Mutating a minibinder against deoxycytidine triphosphate deaminase

The target is a bacterial deoxycytidine triphosphate deaminase.

Target sequence: MADYPWESEPTVILTGEEIIRQYHLQRIEIDPFSAEQVNPNSYDFRLGTELLTYRNRELDVQVRQPTERTRLTEAGLVLQPDRVYLGSTMEKMGSDHYVPIIRGKSSLGRLGLFVNITADLIDIGSHNNWTLQFHAVQPVRIYPGMRIGQVTFWVPVGTIKLYSGKYQGSVGPRPSEAFRDFEAPGSTDSPDHLRPA

Starting binder sequence: GDHDIYFPPFSKLTFDEVLENLEKNLDKLEKALDSGEASPETIAKLIDVMQISIDVYKEEKGPKLTKKQKKRLEKIQAYLERLKKRFEASQ

A model of the two together, with the target as the first chain:
């Protein structure tokens, strides 16, 4: 008899061939989907055209931080090591069936480029152009449309509860909402206009 | 480049639109073989993706295909097989 869930229901990473199959069956969304971007155990995704940076050099987790948007052109943009850059995937991606996990590419990591600082786990049911979190150890030039990272898809065990958050369907990069964790709980109907004074 | 092969999900296409997509992508694969610009690894990857896509279409839509559509699909499969053999011979 099985003592644990994994002894009777294996947890597996999808191979590239299975990613293709599940894509055609609409159990995985990747839009656009390019055949040459499939790998043996992952899918390479590309960098979108917009970046966000924070205007303030000192960031306060309790305060909504103002941002500045920059468009990437074919000339590229040099990322500086003294700030975080937020980008997005070119592709809209997600799955109601598999947990996506993203990571950078080895070749970019060898240039000191972090692609997802701490946020590699994507909520199952999320369907959007995912926000990427860049840190460059030293100045590095990036370009729109470049292969910037890779996604793997994993079979979950247990009851699936799908993402239903407000970022669903997001296209461009989204800034931190950490300040909301510090707002007084109040009544459940506290108006938004009373928060960000 | 010219050898970029893109697939919409088959559930968003009519049966004929899928066949057209497969034919167009086979033409791109042949062009990639003709040019020699794509690496052998890339060509092998494209062949595998094409074959898997054909197989999924057959599994999902095969019983519902008209005789004309089945014949068209047979030609698509034969075309891919010729390209695969050509690629293998060049290795």
């Amino acid at each position: 008899m099985a003592d644990y869930p994994w002894e009777s229901e294996p947890t597996v990473i999808l191979t590239g061939e299975e990613i293709i199959r599940q894509y055609h069956l609409q159990r995985i969304e990747i839009d656009p989907f390019s055949a040459e971007q499939v790998n043996p155990n992952s899918y390479d995704f590309r960098l979108g055209t917009e970046l966000l940076t924070y205007r303030n050099r000192e960031l306060d987790v309790q305060v909504r931080q103002p941002t500045e948007r920059t468009r990437l052109t074919e000339a590229g943009l040099v990322l500086q090591p003294d700030r975080v850059y937020l980008g997005s995937t070119m592709e809209k991606m997600g799955s109601d069936h598999y947990v996506p996990i993203i990571r950078g590419k080895s070749s970019l990591g060898r240039l000191g480029l972090f692609v997802n600082i701490t946020a590699d786990l994507i909520d199952i049911g999320s369907h959007n152009n995912w926000t990427l979190q860049f840190h460059a150890v030293q100045p590095v030039r990036i370009y729109p449309g470049m292969r910037i990272g890779q996604v793997t898809f994993w079979v979950p065990v247990g009851t699936i509860k799908l993402y239903s958050g407000k970022y669903q369907g997001s296209v461009g990069p989204r800034p931190s909402e950490a300040f909301r964790d510090f707002e007084a709980p109040g009544s459940t109907d506290s108006p938004d206009h009373l928060r960000p004074a | 480049g010219d050898h970029d092969i893109y697939f919409p999900p088959f559930s968003k296409l009519t049966f004929d639109e899928v066949l057209e997509n497969l034919e167009k992508n086979l033409d791109k694969l042949e062009k990639a073989l003709d040019s020699g610009e794509a690496s052998p690894e890339t060509i092998a990857k494209l062949i595998d993706v094409m074959q898997i896509s054909i197989d999924v279409y057959k599994e999902e839509k095969g019983p519902k295909l008209t005789k004309k559509q089945k014949k068209r699909l047979e030609k698509i499969q034969a075309y891919l097989e010729r390209l695969k053999k050509r690629f293998e011979a060049s290795q």

Binding has not been measured, and every structure and outcome here is a computed prediction.

Trial 1 puts I5V, S11T, K45N and I52K into the binder, and predicted affinity sinks far below that of the starting design, our current lead. In the lead, Ile5 touches target Ala35, Ser11 hydrogen-bonds to target Gln26, Lys45 bonds to target Asn39 and the Val38 backbone, and Ile52 meets target Glu17 and Ile20. Asparagine may be too short to replace lysine, but the variant cannot be placed reliably, and no one mutation can be blamed.

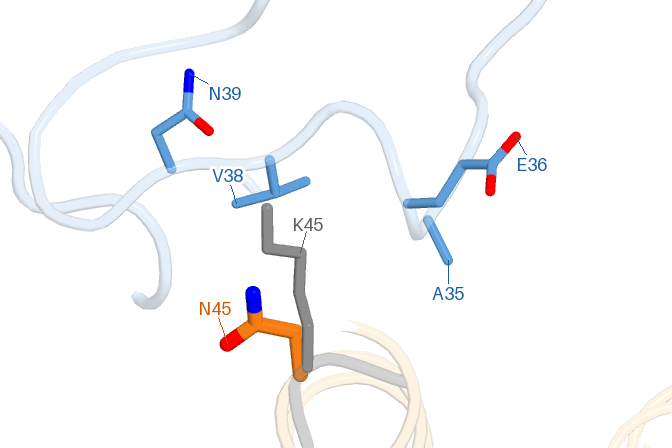
K45N overlaid on the lead's pose, with the old side chain gray, the new one orange, and target Glu36, Val38 and Asn39 blue. Dashes in these pictures mark polar contacts in a single prediction; the text follows the consensus of the predictions, so the two can differ.

Trial 2 makes F7D and K45Y, and the modelled interface is far worse than the current lead's. Binder Phe7 lies against target His24, Phe33 and Ala35, while its backbone bonds to target Tyr23 and Phe33. Aspartate replaces that broad ring with a small charged group, and tyrosine removes the flexible amine of binder Lys45. Either could account for the loss.

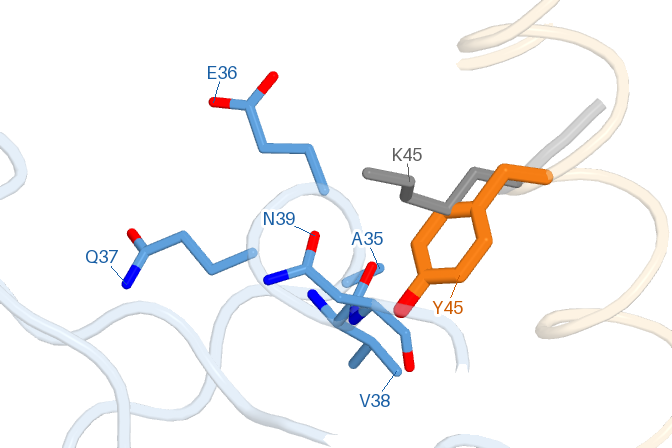
K45Y overlaid on the lead's pose, with target Glu36, Val38 and Asn39.

Trial 3 pairs I52K with E60P. Of the current lead and this variant, the better predicted binder is the lead, by far. Lysine brings a charge beside the target's nonpolar Ile20, though target Glu17 is also near. Proline may disturb the binder's second helix, where Glu60 rests against target Leu25.

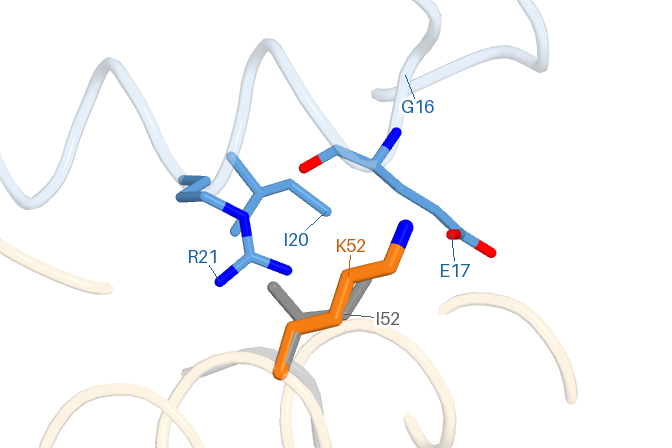
I52K overlaid on the lead's pose, with target Glu17, Ile20 and Arg21.

Trial 4 combines Y6M, F7M, F10H and L46W, and expected affinity falls far below the current lead's. Three aromatic loop residues change together: Tyr6, which only grazes target Pro32 and Phe33, and Phe7 and Phe10, which both meet target His24. Tryptophan also adds bulk where binder Leu46 touches target Ala35 and Glu36. Lost packing and crowding are both plausible causes.

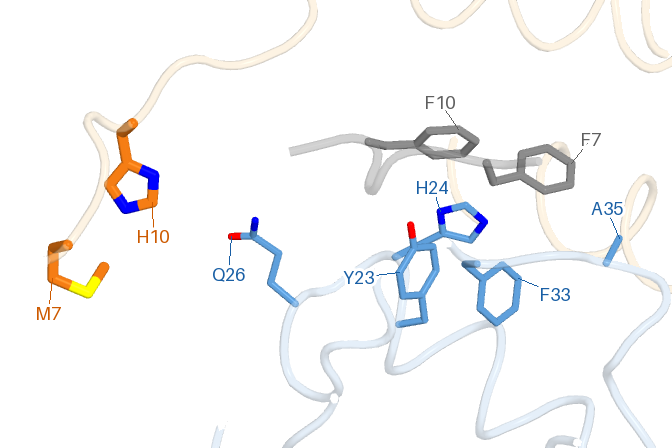
F7M and F10H overlaid on the lead's pose, with target Tyr23, His24 and Phe33.

Trial 5 makes I52V alone, and the predicted interface is better than the current lead's. Valine, one carbon smaller, keeps the contacts with target Glu17 and Ile20, and binder Val49, a helical turn away, gains one with target Val38. Trimming the side chain may let the helix settle more closely while keeping the position nonpolar. I52V is carried forward.

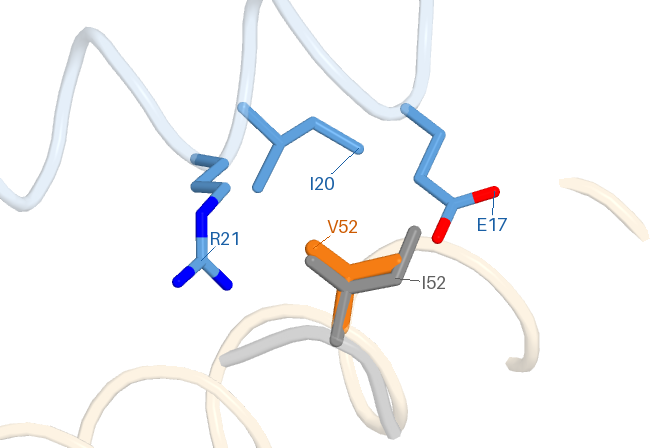
I52V with target Glu17, Ile20 and Arg21.

Trial 6 introduces D4E, P8K, A32Q and K84R. Between this variant and the current lead, the better predicted binder is the variant. Binder Asp4 has no steady contact, whereas the longer Glu4 hydrogen-bonds to target Ser34 and forms a salt bridge with target Arg46, despite lying against the target's like-charged Glu36. On the binder's first helix, Gln32 gives that same Glu36 a hydrogen bond that alanine's side chain cannot.

Binder Lys8 only brushes the target, as proline does, and Arg84 makes no lasting contact. Binder Phe7 shifts its packing from target Ala35 to Tyr23. The added polar contacts may explain the gain, though no mutation is isolated. All four are carried forward.

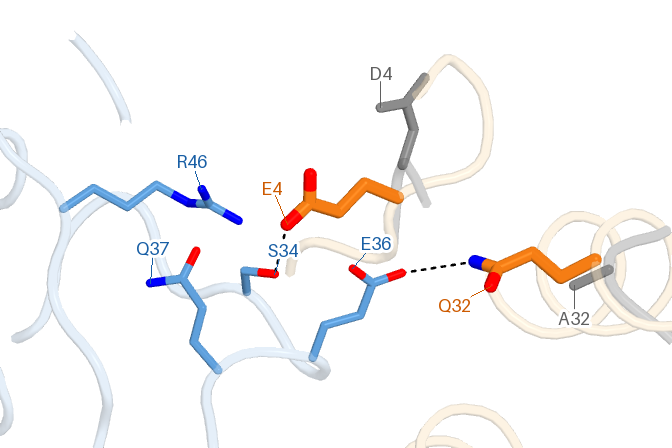
D4E and A32Q with target Ser34, Glu36 and Arg46.

Trial 7 makes E4R, P9W, S53N and V56L, and predicted affinity drops far below the current lead's. Arginine reverses a charge that pairs with target Arg46. Tryptophan replaces the compact, rigid Pro9 beside target Tyr23, His24 and Gln26. On the binder's helix, Ser53, bonded to target His24, and Val56, against target Arg21, both grow larger. Repulsion or excess bulk could be responsible.

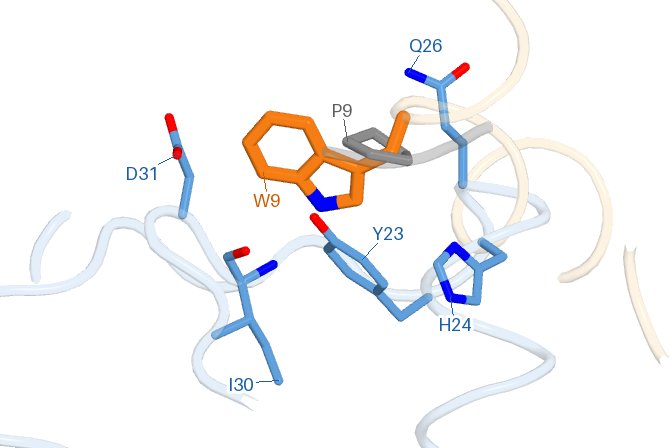
P9W overlaid on the lead's pose, with target Tyr23, His24 and Gln26.

Trial 8 pairs I5V with L46V, and the computed interface improves on the current lead's. Binder Val5 keeps isoleucine's packing and backbone hydrogen bond with target Ala35. Binder Val46 still touches target Glu36 but no longer reaches Ala35. Binder Lys45 loses its packing against target Val38 and a bond to the Glu36 backbone, while the backbones of binder Phe10 and Ser11 gain hydrogen bonds to target His24. Together, the smaller side chains may let the loop seat better. Both are carried forward.

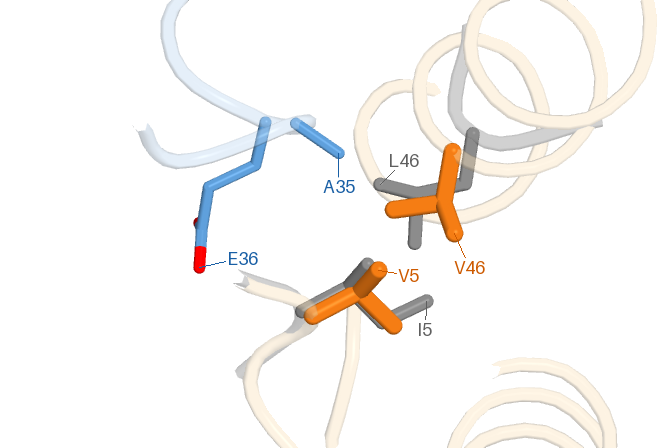
I5V and L46V with target Ala35 and Glu36.

Trial 9 makes K24G. Of the current lead and the variant, neither is predicted to bind appreciably better. Position 24 lies on the binder's first helix, where neither lysine nor glycine steadily touches the target. Glycine tends to weaken helices, but no cost shows here. The lead keeps Lys24.

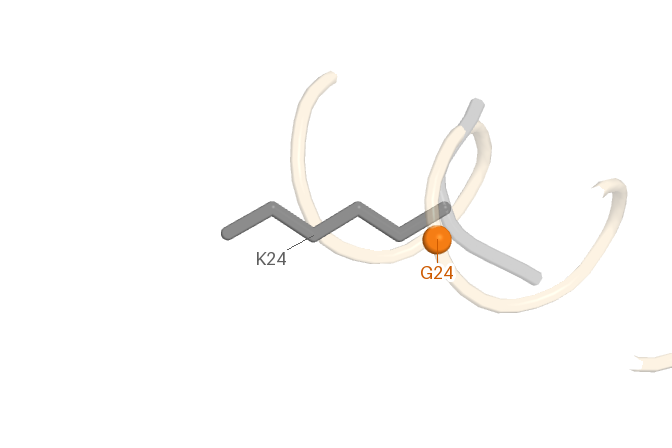
K24G, with no target residue close enough to draw.

Trial 10 combines E4Q, Y6N, F7Y and E59W, and modelled affinity sinks far below the current lead's. The binder loses a charge beside target Ser34 and Glu36, and the Tyr6 ring that now lies against target Pro32 and Ser34. It also adds a hydroxyl to its well-packed Phe7 ring and gives up the salt bridge from Glu59 to target Arg21. These effects cannot be separated.

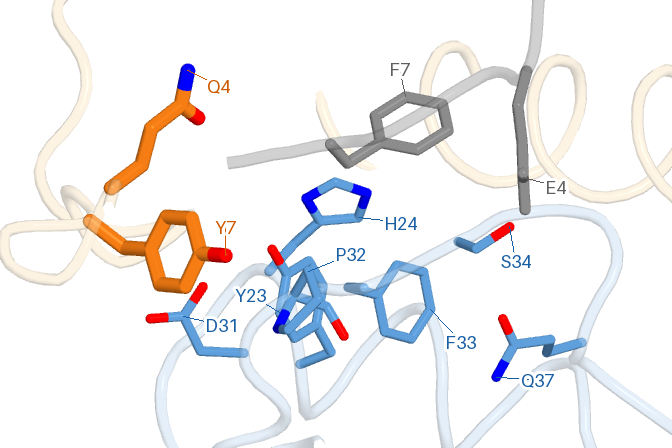
F7Y and E4Q overlaid on the lead's pose, with target Tyr23, His24, Phe33 and Ser34.

Trial 11 makes E4R, T42W, V46S and S53D, and the predicted interface is much poorer than the current lead's. Binder Glu4, Thr42 and Val46 all touch target Glu36, so its surroundings change at once in charge, size and polarity. Arginine might seem suited to that acid, but any benefit is evidently outweighed. Aspartate may also upset the hydrogen bond that binder Ser53 makes to target His24.

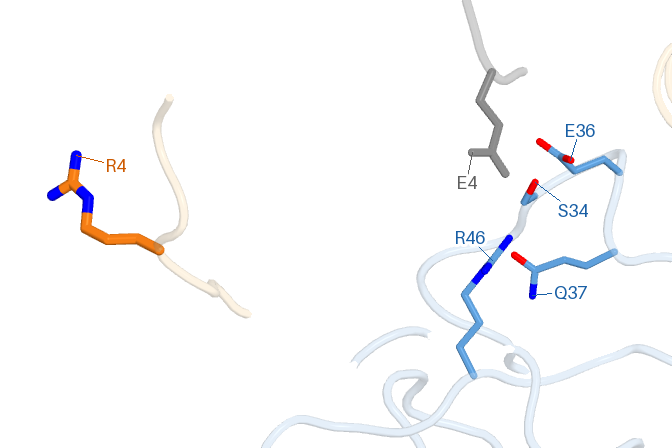
E4R overlaid on the lead's pose, with target Ser34, Glu36 and Arg46.

Trial 12 pairs S11K with E20A. Of the two designs, the current lead is expected to bind far better. Binder Ser11 touches and hydrogen-bonds to target Gln26 and shares a backbone bond with target His24, whereas binder Glu20 has no stable partner on the target. Suspicion therefore falls on the long, charged lysine, although an effect of E20A on the fold cannot be excluded.

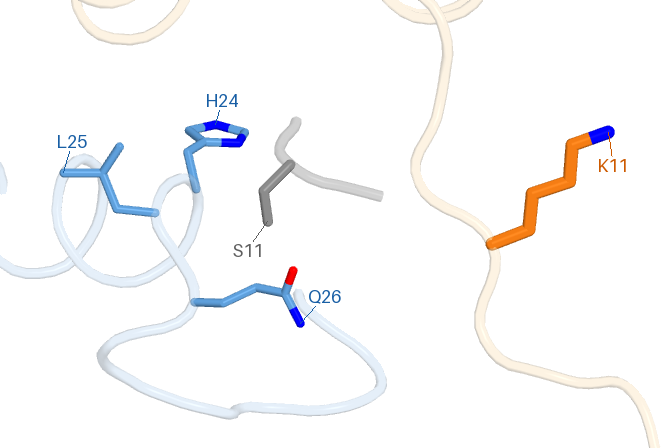
S11K overlaid on the lead's pose, with target His24, Leu25 and Gln26.

Trial 13 introduces F7W, P9M, V46F and E59S, and predicted affinity ends up far below the current lead's. Larger side chains arrive where binder Phe7 meets target Tyr23, His24 and Phe33, and where binder Val46 meets target Glu36. Methionine removes proline's restraint on the loop, and serine cannot form a salt bridge with target Arg21. Without a dependable model of the complex, each remains a possible cause.

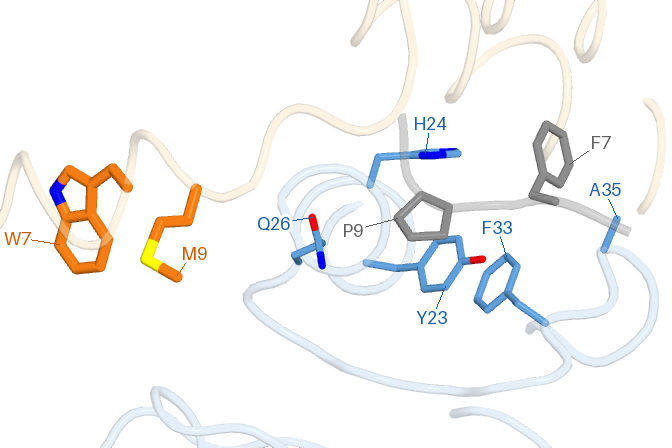
F7W and P9M overlaid on the lead's pose, with target Tyr23, His24, Gln26 and Phe33.

Trial 14 makes V56Y alone, and the modelled interface is far worse than the current lead's. Binder Val56 sits against target Arg21, the residue that also pairs with binder Glu59. With tyrosine, no convincing bound arrangement emerges. Here the loss belongs to a single mutation, and the likely reason is that a space suited to valine cannot take an aromatic ring.

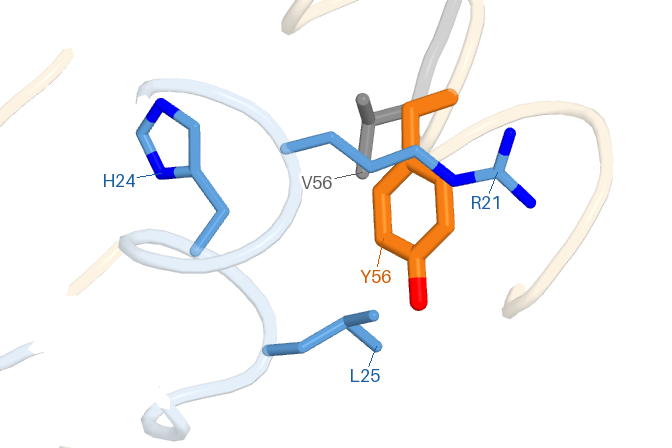
V56Y with target Arg21, His24 and Leu25.

Trial 15 combines S11K, K24G, V52I and Q77A. Between the variant and the current lead, the better predicted binder is the lead, by a wide margin. K24G is about neutral alone, and binder Gln77 has no steady hold on the target. The likelier causes are V52I, which undoes the favorable trimming beside target Ile20, and S11K, which again replaces the partner of target Gln26.

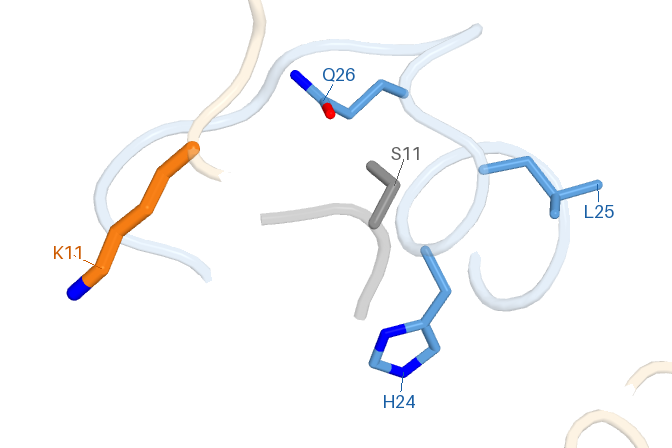
S11K laid onto the lead's pose, beside target His24, Leu25 and Gln26.

Trial 16 pairs S11K with F15H, and computed affinity falls far below the current lead's. Binder Phe15, on the first helix, makes no persistent target contact, though it could matter to the fold. S11K now accompanies large losses with three different sets of partners. This suggests that the site by target His24 and Gln26 suits serine much better than lysine, even though S11K is never tested alone.

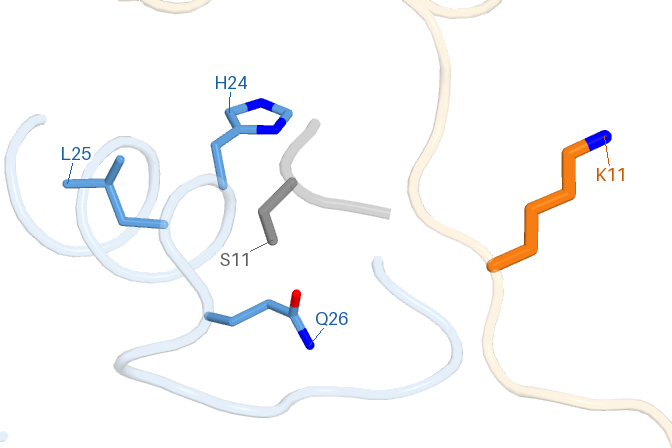
S11K superimposed on the lead's pose, with target His24, Leu25 and Gln26.

Trial 17 makes P9H, and the predicted interface is worse than the current lead's. Binder Pro9 nestles against target Tyr23, His24 and Gln26. Histidine keeps the contacts with Tyr23 and Gln26 and adds hydrogen bonds to Tyr23, but it loses target His24, as does a backbone bond from binder Phe10. Proline probably shapes the loop for its neighbors, and the new hydrogen bonds apparently do not repay that loss.

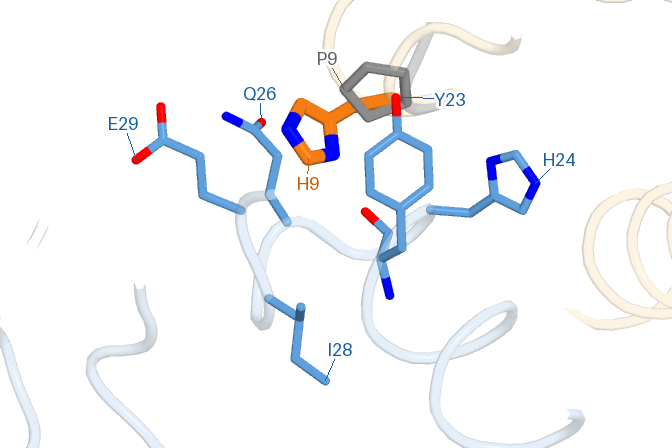
P9H with target Tyr23, His24 and Gln26.

The best design overall is the one from trial 8, carrying D4E, I5V, P8K, A32Q, L46V, I52V and K84R. Its interface is modelled with confidence, and it is predicted to bind far better than the starting design.

Final binder sequence: GDHEVYFKPFSKLTFDEVLENLEKNLDKLEKQLDSGEASPETIAKVIDVMQVSIDVYKEEKGPKLTKKQKKRLEKIQAYLERLRKRFEASQ

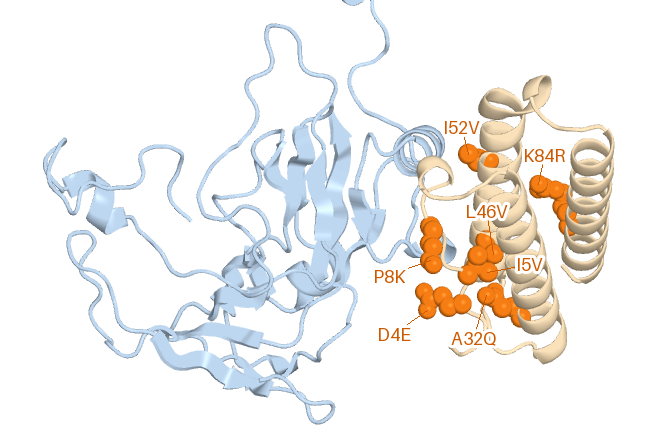
The final complex, with the target pale blue, the binder pale orange, and side chains that differ from the start as orange spheres.

The predictions favor a binder that holds this target with its N-terminal loop and its second helix. In the loop, backbone hydrogen bonds join Val5 to target Ala35, Phe7 to target Tyr23 and Phe33, and Phe10 and Ser11 to target His24. The favored design has aromatic rings at binder positions 6, 7 and 10, a rigid proline at 9, and a small polar serine at 11 facing target Gln26. Glutamate at 4 reaches target Ser34, although its salt bridge to target Arg46 does not persist in the final model. Of these loop preferences, only proline rests on a single mutation.

Along the helix, the predictions favor compact nonpolar side chains: Val46 against target Glu36, Val49 against target Ile20, Ala35 and Val38, Val52 against target Glu17 and Ile20, and Val56 against target Arg21. Polar contacts accompany them, from binder Lys45 to target Asn39, binder Ser53 to target His24, and binder Glu59 to target Arg21.

The clearest things to avoid in the binder are tyrosine at 56 and histidine at 9, and valine is preferable to isoleucine at 52. Lysine at 11 or 52, arginine at 4 and aromatic rings at 46 are also suspect, though they appear only in combinations. Overall, the predictions favor preserving the loop's shape and keeping the helix's nonpolar contacts small.